Biochemist: What are the two sequences?

Structural biologist: The target is a ferritin/DPS domain-containing protein from Alphaproteobacteria: MQYTHNTLSENTRGQSVELLNRHLAAAVDLHAQVKQAHWNVRGSSFSAVHEMFDNAAIEVGTYADLMAERAAALGGTAYGSVHVAAERSFLVPYPLGVAEARQHIFALSQAFSAFGQSAREAIGLSTSHGDPVTADLFTQVTRGMDRQLWLIESHEARS

The starting design is a 79-residue minibinder: MPSRRERLVRELRESVERRRAQKAQDVGPYNEVARELAEAGDDEERRSSLSKLLALVKAWVAADEQQIANLERAIREES

Backbone model:
Amino acid sequence: MQYTHNTLSENTRGQSVELLNRHLAAAVDLHAQVKQAHWNVRGSSFSAVHEMFDNAAIEVGTYADLMAERAAALGGTAYGSVHVAAERSFLVPYPLGVAEARQHIFALSQAFSAFGQSAREAIGLSTSHGDPVTADLFTQVTRGMDRQLWLIESHEARS
Amino acid sequence: MPSRRERLVRELRESVERRRAQKAQDVGPYNEVARELAEAGDDEERRSSLSKLLALVKAWVAADEQQIANLERAIREES
Repeated sequence: MQYTHNTLSENTRGQSVELLNRHLAAAVDLHAQVKQAHWNVRGSSFSAVHEMFDNAAIEVGTYADLMAERAAALGGTAYGSVHVAAERSFLVPYPLGVAEARQHIFALSQAFSAFGQSAREAIGLSTSHGDPVTADLFTQVTRGMDRQLWLIESHEARS
Repeated sequence: MPSRRERLVRELRESVERRRAQKAQDVGPYNEVARELAEAGDDEERRSSLSKLLALVKAWVAADEQQIANLERAIREES
């Protein structure tokens, strides 16, 4: 049988690069939202929540790097500057005037849930347009977002 | 110089290896969470949290299996 899709076409790579850049913009935004929470959290569980937010920010940064590097490897340009993220992120803006740990936890839970849902859909999209390597990357990202959401929600229940 | 096809196959193999390693690593956490859930007693918040984590680990194993199958198929098609 003749192989018809042995290599990634320019169209497939273009679709993956667009998908990766969409999530890169949101990851830069999410990282900033987590750092905002990290810097401003107060309350009775401060030490544990402060460390949890720090670890979450590190993990989000790791996924931003993975997505940017994949976009470049596919022959695209990674667009992850702060101004691009501000314009293109699909996340809801982080609320102003948040002081209590519970409010920070709630806001971040919503952000991680939205990001994780989009990353999960990206697995299917990457698979459908014929880029299983990018689908595998989004599998890893989705797993990480699910774990971070679980950690964050666990502290909401205890605070 | 490796061809475009050779680079693609290398990426596919690296992804297979990563997914297989992740799947193999999930057995320990699954068993640990299941044990902690059995030991949680009357702590309903902890039981609920651990039940969610157990469900996530099961879903991750299923996703790992699906991605391994997709990647291995892509390798065969390139060979």

Biochemist: Where do they meet?

Structural biologist: Binder helices 1 and 2 lie against a mostly helical target surface, running from Pro132 and Val133, through a polar stretch with Asp136, Gln140, Arg143 and Arg147, to Trp150 and Ala157. The target's Arg70 and a loop carrying Thr7 sit at one end. Every structure and binding effect here is computed, not measured.

Biochemist: The opening round puts methionine in place of both Glu45 and Gln67, on binder helix 2. What happens?

Structural biologist: The pair is predicted to be beneficial, and this becomes the current lead. Met45 rests on the target's Ala157, as glutamate did, while position 67 shifts from the target's Thr139 to Ala135 and Asp136. A flexible, nonpolar side chain plausibly suits those alanines, but neither edit can be credited separately.

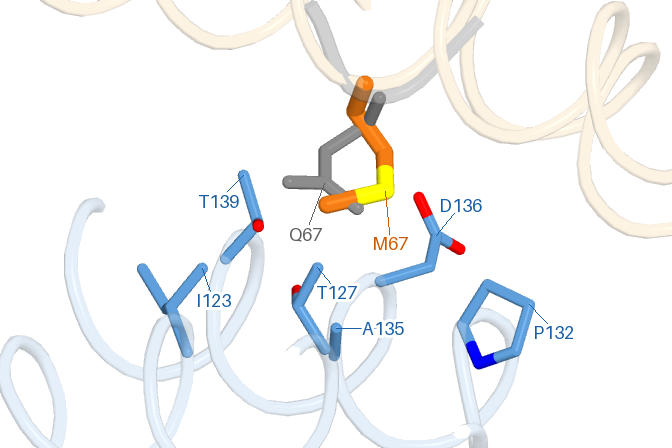
Methionine in place of Gln67 near Ala135, Asp136 and Thr139, with the old side chain gray, the new one orange and target residues blue. Dashes in these pictures mark polar contacts in a single prediction; the discussion ignores those that don't recur across predictions.

Biochemist: What about alanine in place of Arg19 on helix 1, with tyrosine in place of Trp60 on helix 2?

Structural biologist: That is expected to hurt badly. Arg19 forms a salt bridge with the target's Asp136, and Trp60 lies across its Arg143, Asp146 and Arg147. With the charge removed and the ring smaller, no reliable binding arrangement emerges. Either edit could be responsible.

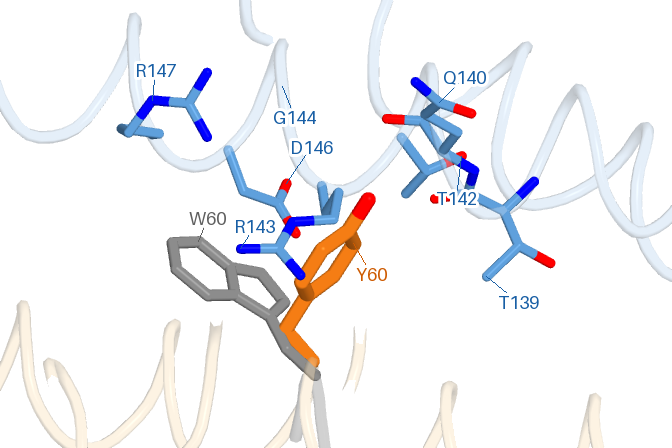
Tyrosine in place of Trp60 near target Arg143, Asp146 and Arg147, with the variant overlaid on the earlier design's pose.

Biochemist: And methionine in place of both Leu12 and Ala63, one on each helix?

Structural biologist: The predicted effect is neutral, so neither is kept. Met12 meets the target's Pro132 just as leucine does, and Met63 newly reaches its Thr139 and Thr142. Some contacts form elsewhere, but binder Glu11 leaves Val133 and Arg19 loses its hydrogen bond to the Asp136 backbone. Gains and losses may cancel.

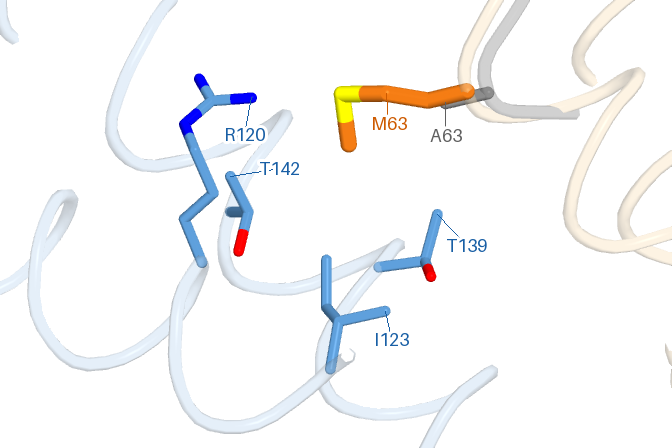
Methionine in place of Ala63, with target Thr139 and Thr142.

Biochemist: Next comes isoleucine in place of Val9 on helix 1 and of Val61 on helix 2.

Structural biologist: This is expected to help, and both join the current lead. Neither position touches the target consistently, before or after, though binder Trp60 gains a hydrogen bond to the target's Asp146. The larger side chains might adjust the binder's own packing, but their contacts don't explain the gain.

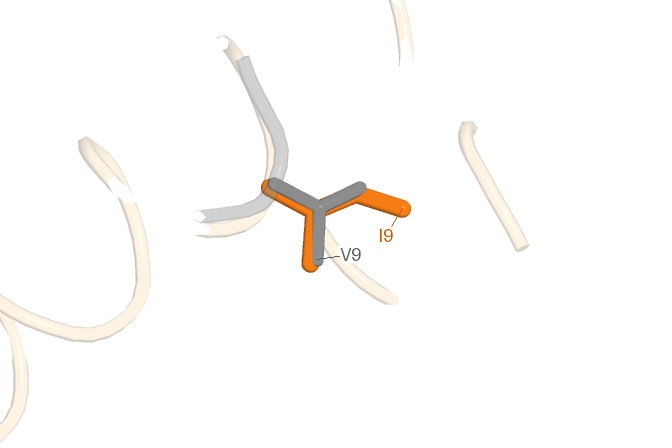
Isoleucine in place of Val9, with no target residue close enough to draw.

Biochemist: How does glutamate in place of Pro29, on helix 1, fare?

Structural biologist: It is predicted to be strongly beneficial and is carried forward. Proline makes no lasting contact with the target, whereas glutamate forms salt bridges with its Arg143 and Arg147. Alongside binder Asp26, it sets negative charge against a positive patch, the likely source of the gain. Replacing proline may also steady the helix.

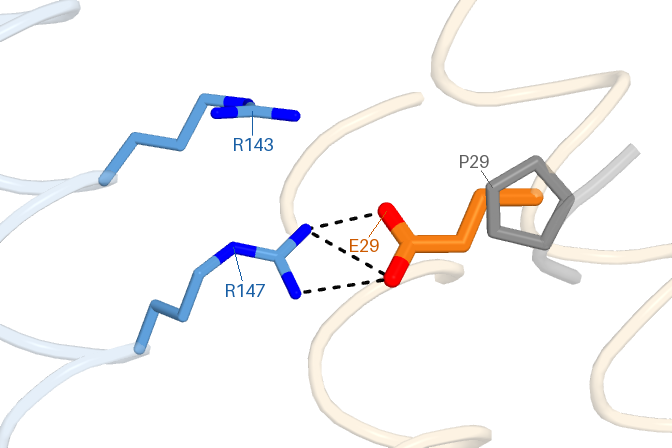
Glutamate in place of Pro29, with target Arg143 and Arg147.

Biochemist: Suppose glutamine returns in place of Met67?

Structural biologist: That is predicted to be neutral, and methionine stays. The side chain gives up the target's Pro132, Ala135 and Asp136 and settles back on Thr139, so either arrangement seems acceptable. This hints that Met45 mattered more in the opening round, although the surrounding design has since changed.

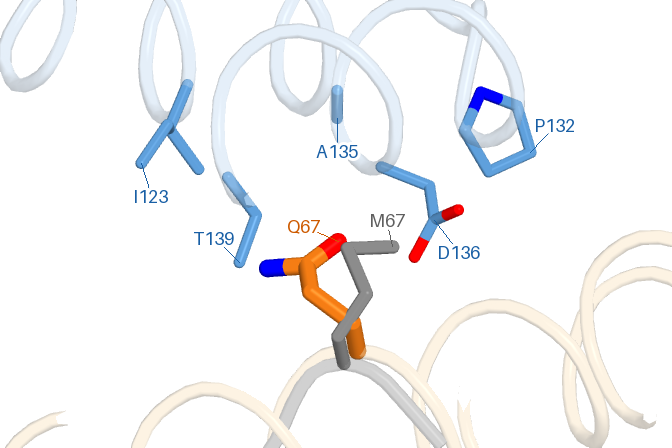
Glutamine in place of Met67, with target Pro132, Ala135, Asp136 and Thr139.

Biochemist: On helix 1, what about glutamate in place of Arg4 and lysine in place of Arg19?

Structural biologist: Together they are predicted to be severely deleterious. Position 4 still touches the target's Thr7. Lys19 keeps the salt bridge to Asp136 and hydrogen-bonds to Thr139, but loses arginine's bonds to the Asp136 backbone and Gln140. Binder Gln22 also lets go of Gln140. Lysine's single amino group probably cannot match arginine's broad guanidinium, though the charge reversal at position 4 may contribute.

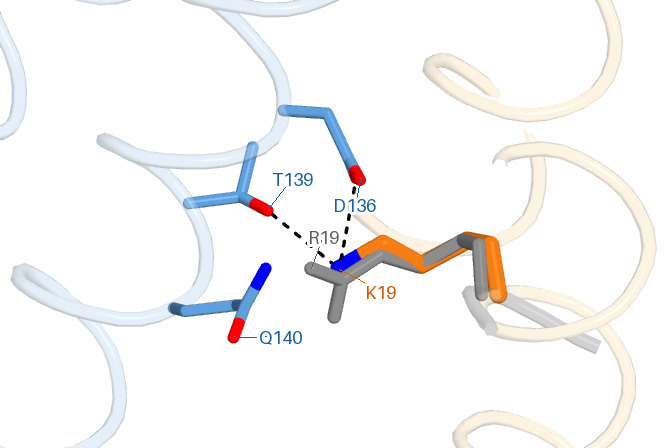
Lysine in place of Arg19, with target Asp136, Thr139 and Gln140.

Biochemist: And tryptophan in place of Arg19, alone?

Structural biologist: Expect it to hurt greatly: the prediction no longer places the binder with confidence. A bulky, uncharged ring cannot pair with the target's Asp136 and is unlikely to reproduce the surrounding hydrogen bonds. The alanine and lysine results also fit a specific need for arginine.

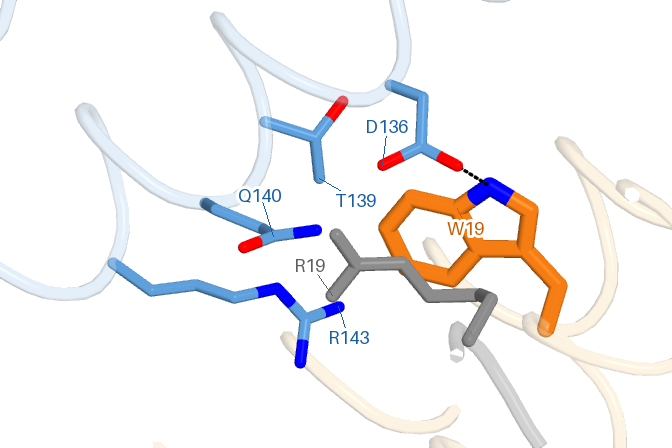
Tryptophan in place of Arg19, with target Asp136, Thr139, Gln140 and Arg143.

Biochemist: Now take tryptophan in place of Gln22 on helix 1, and phenylalanine in place of Ser49 on helix 2.

Structural biologist: The prediction is strongly deleterious, with no dependable docking. Gln22 hydrogen-bonds to the target's Gln140 and leans on Arg143, while Ser49 sits against Trp150 and hydrogen-bonds to Ser154. Large rings could crowd either spot and disrupt those bonds, but the effects can't be separated.

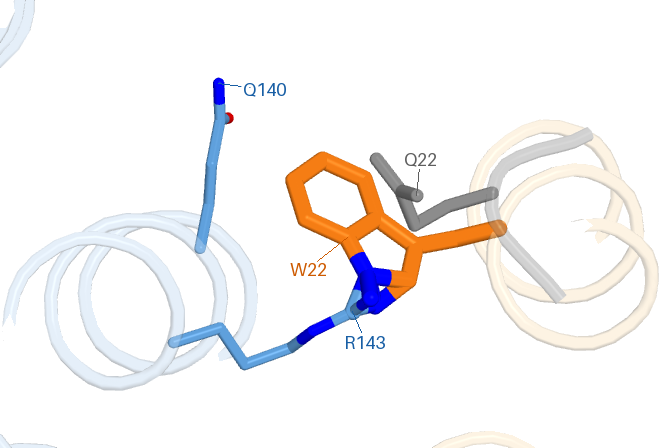
Tryptophan in place of Gln22, with target Gln140 and Arg143.

Biochemist: What does methionine in place of Gln22 do?

Structural biologist: It is expected to hurt. Methionine has a similar reach and still lies against the target's Arg143, but the hydrogen bond to Gln140 disappears. That suggests glutamine's amide matters as well as its shape.

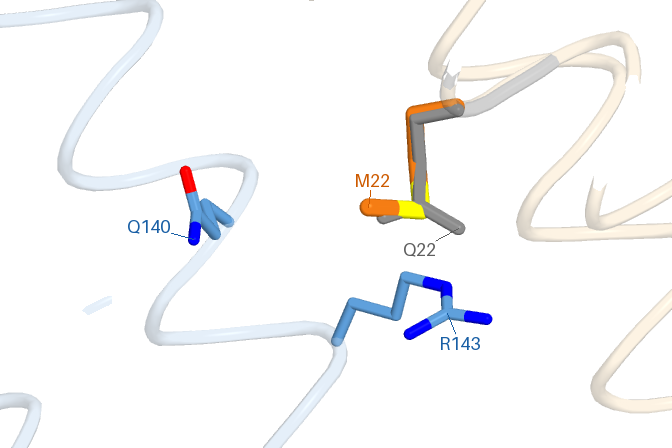
Methionine in place of Gln22, with target Gln140 and Arg143.

Biochemist: How about isoleucine in place of Leu8 and tyrosine in place of Glu11, both on helix 1?

Structural biologist: That round is predicted to be highly deleterious. Ile8 still meets the target's Thr7 and Tyr11 its Val133, but the salt bridge to Arg70 is gone. Further along, binder Arg19 and Gln22 lose their hydrogen bonds to Gln140. The missing charge may let the helix shift, though isoleucine could share the blame.

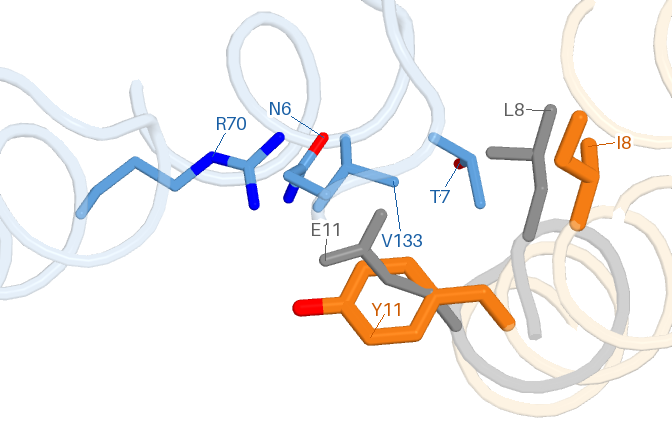
Tyrosine in place of Glu11 and isoleucine in place of Leu8, with target Thr7, Arg70 and Val133.

Biochemist: On helix 2, what follows from valine in place of Lys52 and tyrosine in place of Met67?

Structural biologist: They are expected to hurt a great deal, leaving the binder's position uncertain. Lys52 only grazes the target's Trp150, whereas Met67 nestles against Pro132, Ala135 and Asp136. That makes tyrosine the likelier cause, although valine is also a poor helix former.

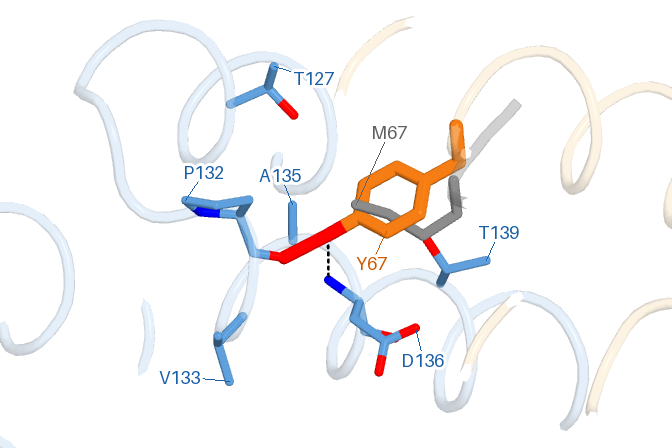
Tyrosine in place of Met67, with target Pro132, Val133, Ala135 and Asp136.

Biochemist: And tyrosine in place of Met67 with Lys52 left alone?

Structural biologist: Again the predicted effect is strongly deleterious, and no convincing complex appears. Tyrosine is therefore enough by itself. Since methionine and glutamine are both tolerated, the space by the target's Ala135 seems to accept a slim, flexible chain but not this rigid ring.

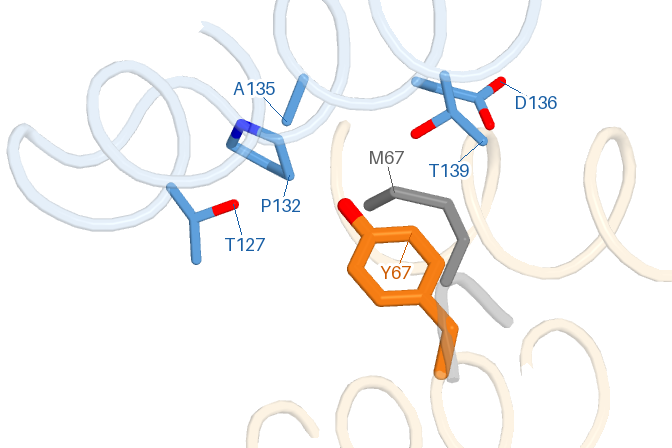
Tyrosine in place of Met67, with target Pro132, Ala135, Asp136 and Thr139.

Biochemist: What about aspartate in place of Lys52 with asparagine in place of Met67?

Structural biologist: This combination is expected to hurt. Asp52 only brushes the target's Trp150, much like lysine. Asn67 hydrogen-bonds to Thr139 but leaves Pro132, Ala135 and Asp136. Glutamine gives up those contacts without penalty, so asparagine's shorter reach or the reversed charge at 52 may be the cause.

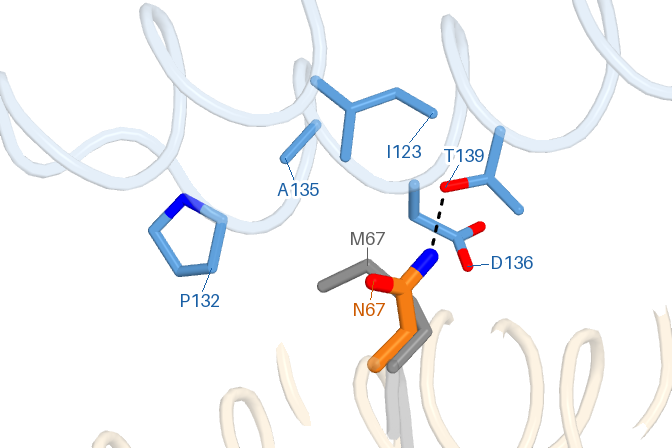
Asparagine in place of Met67, with target Pro132, Ala135, Asp136 and Thr139.

Biochemist: Then asparagine in place of Gln22, with methionine in place of Lys52?

Structural biologist: Those are predicted to be deleterious. Asn22 keeps the hydrogen bond to the target's Gln140 but no longer rests on Arg143, while Met52 only skims Trp150 and Glu153. Taken with the methionine result at 22, this suggests the position needs both length and an amide, though Met52 may play a part.

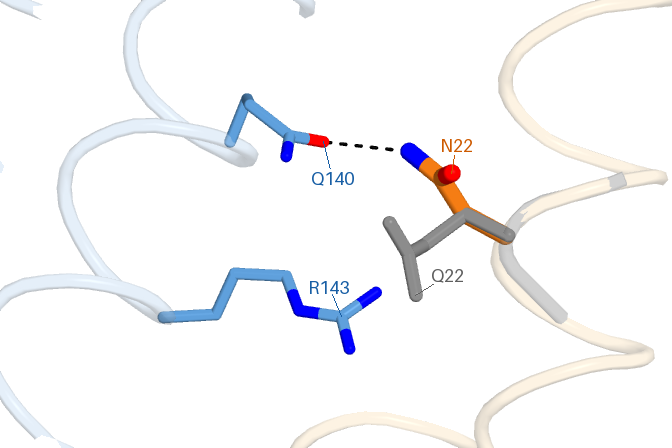
Asparagine in place of Gln22, with target Gln140 and Arg143.

Biochemist: Back on helix 1, consider methionine in place of Glu11 and tryptophan in place of Asp26.

Structural biologist: The pair is expected to hurt severely, and no trustworthy binding mode remains. Glu11 pairs with the target's Arg70, and Asp26 with its Arg143. Each edit takes an acid away from an arginine, a plausible explanation, but their shares are unknown.

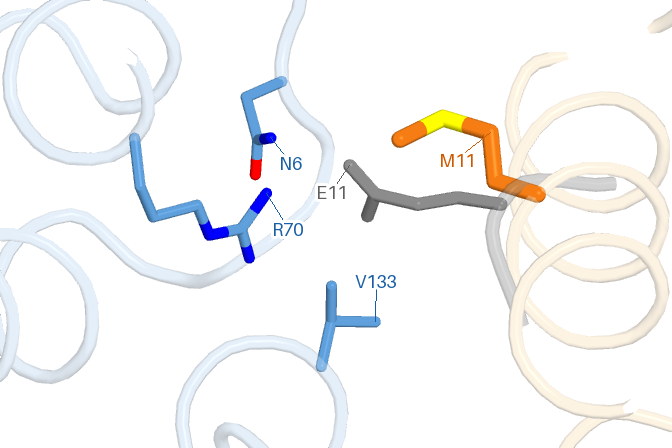
Methionine in place of Glu11 near target Arg70 and Val133, with the variant overlaid on the earlier design's pose.

Biochemist: What does tyrosine in place of Trp60 do on its own?

Structural biologist: It is predicted to be very deleterious. Tyrosine still contacts the target's Arg143 and Asp146 and finds new hydrogen bonds, including to the Arg143 backbone. But it loses tryptophan's packing on Arg147 and hydrogen bond to Asp146. The broader indole, with its NH donor, apparently fits this patch much better.

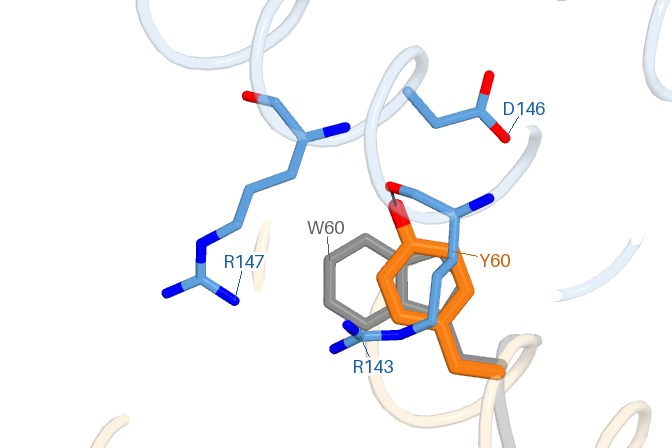
Tyrosine in place of Trp60, with target Arg143, Asp146 and Arg147.

Biochemist: And alanine in place of Ser15 on helix 1, with serine in place of Leu71 on helix 2?

Structural biologist: They are expected to hurt substantially. Position 15 makes only glancing contact either way, but Ser71 nearly loses the target's Pro132, which leucine covers. Binder Arg18 gains a salt bridge to Asp136, yet Glu11 parts from Arg70, and Arg19 loses hydrogen bonds to Gln140 and the Asp136 backbone. Losing leucine's nonpolar bulk may unsettle this end, though neither edit is isolated.

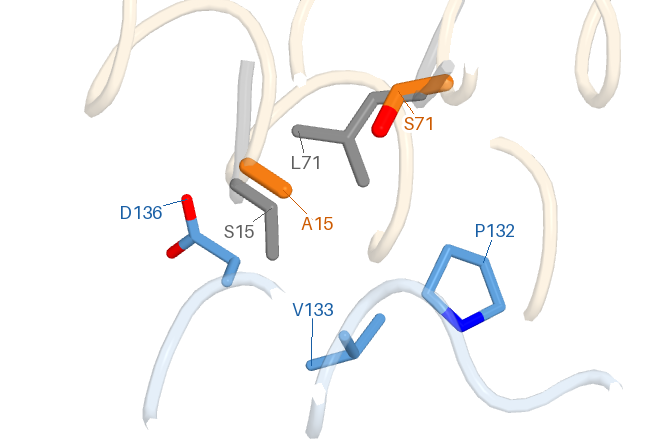
Serine in place of Leu71 and alanine in place of Ser15, with target Pro132, Val133 and Asp136.

Biochemist: Which design is best overall?

Structural biologist: The one carrying Ile9, Glu29, Met45, Ile61 and Met67. It has a confidently modelled interface and is predicted to bind far better than the start: MPSRRERLIRELRESVERRRAQKAQDVGEYNEVARELAEAGDDEMRRSSLSKLLALVKAWIAADEQMIANLERAIREES

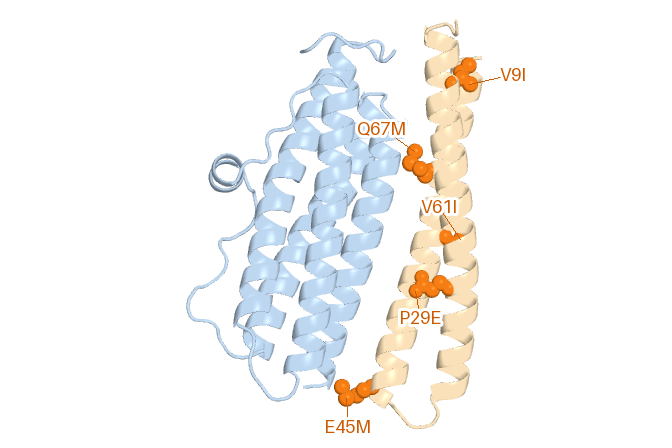
The final complex, with the target pale blue, the binder pale orange and side chains that differ from the start as orange spheres.

Biochemist: So what does this target want from a binder?

Structural biologist: On helix 1, the predictions favor acids facing the target's arginines: most clearly Glu29 by Arg143 and Arg147, and probably Asp26 by Arg143 and Glu11 by Arg70. They also favor arginine at 19 for the target's Asp136, and glutamine at 22 to span its Gln140 and Arg143.

On helix 2, they favor tryptophan at 60, methionine or glutamine at 67, and probably leucine at 71 over the target's Pro132. Binder Ser49, Leu53 and Leu56 surround the target's Trp150, with Met45 at Ala157, though none is tested alone. The predictions argue against aromatic rings at 19 and 67, tyrosine at 60, and removing the amide at 22 or the acids that meet the target's arginines.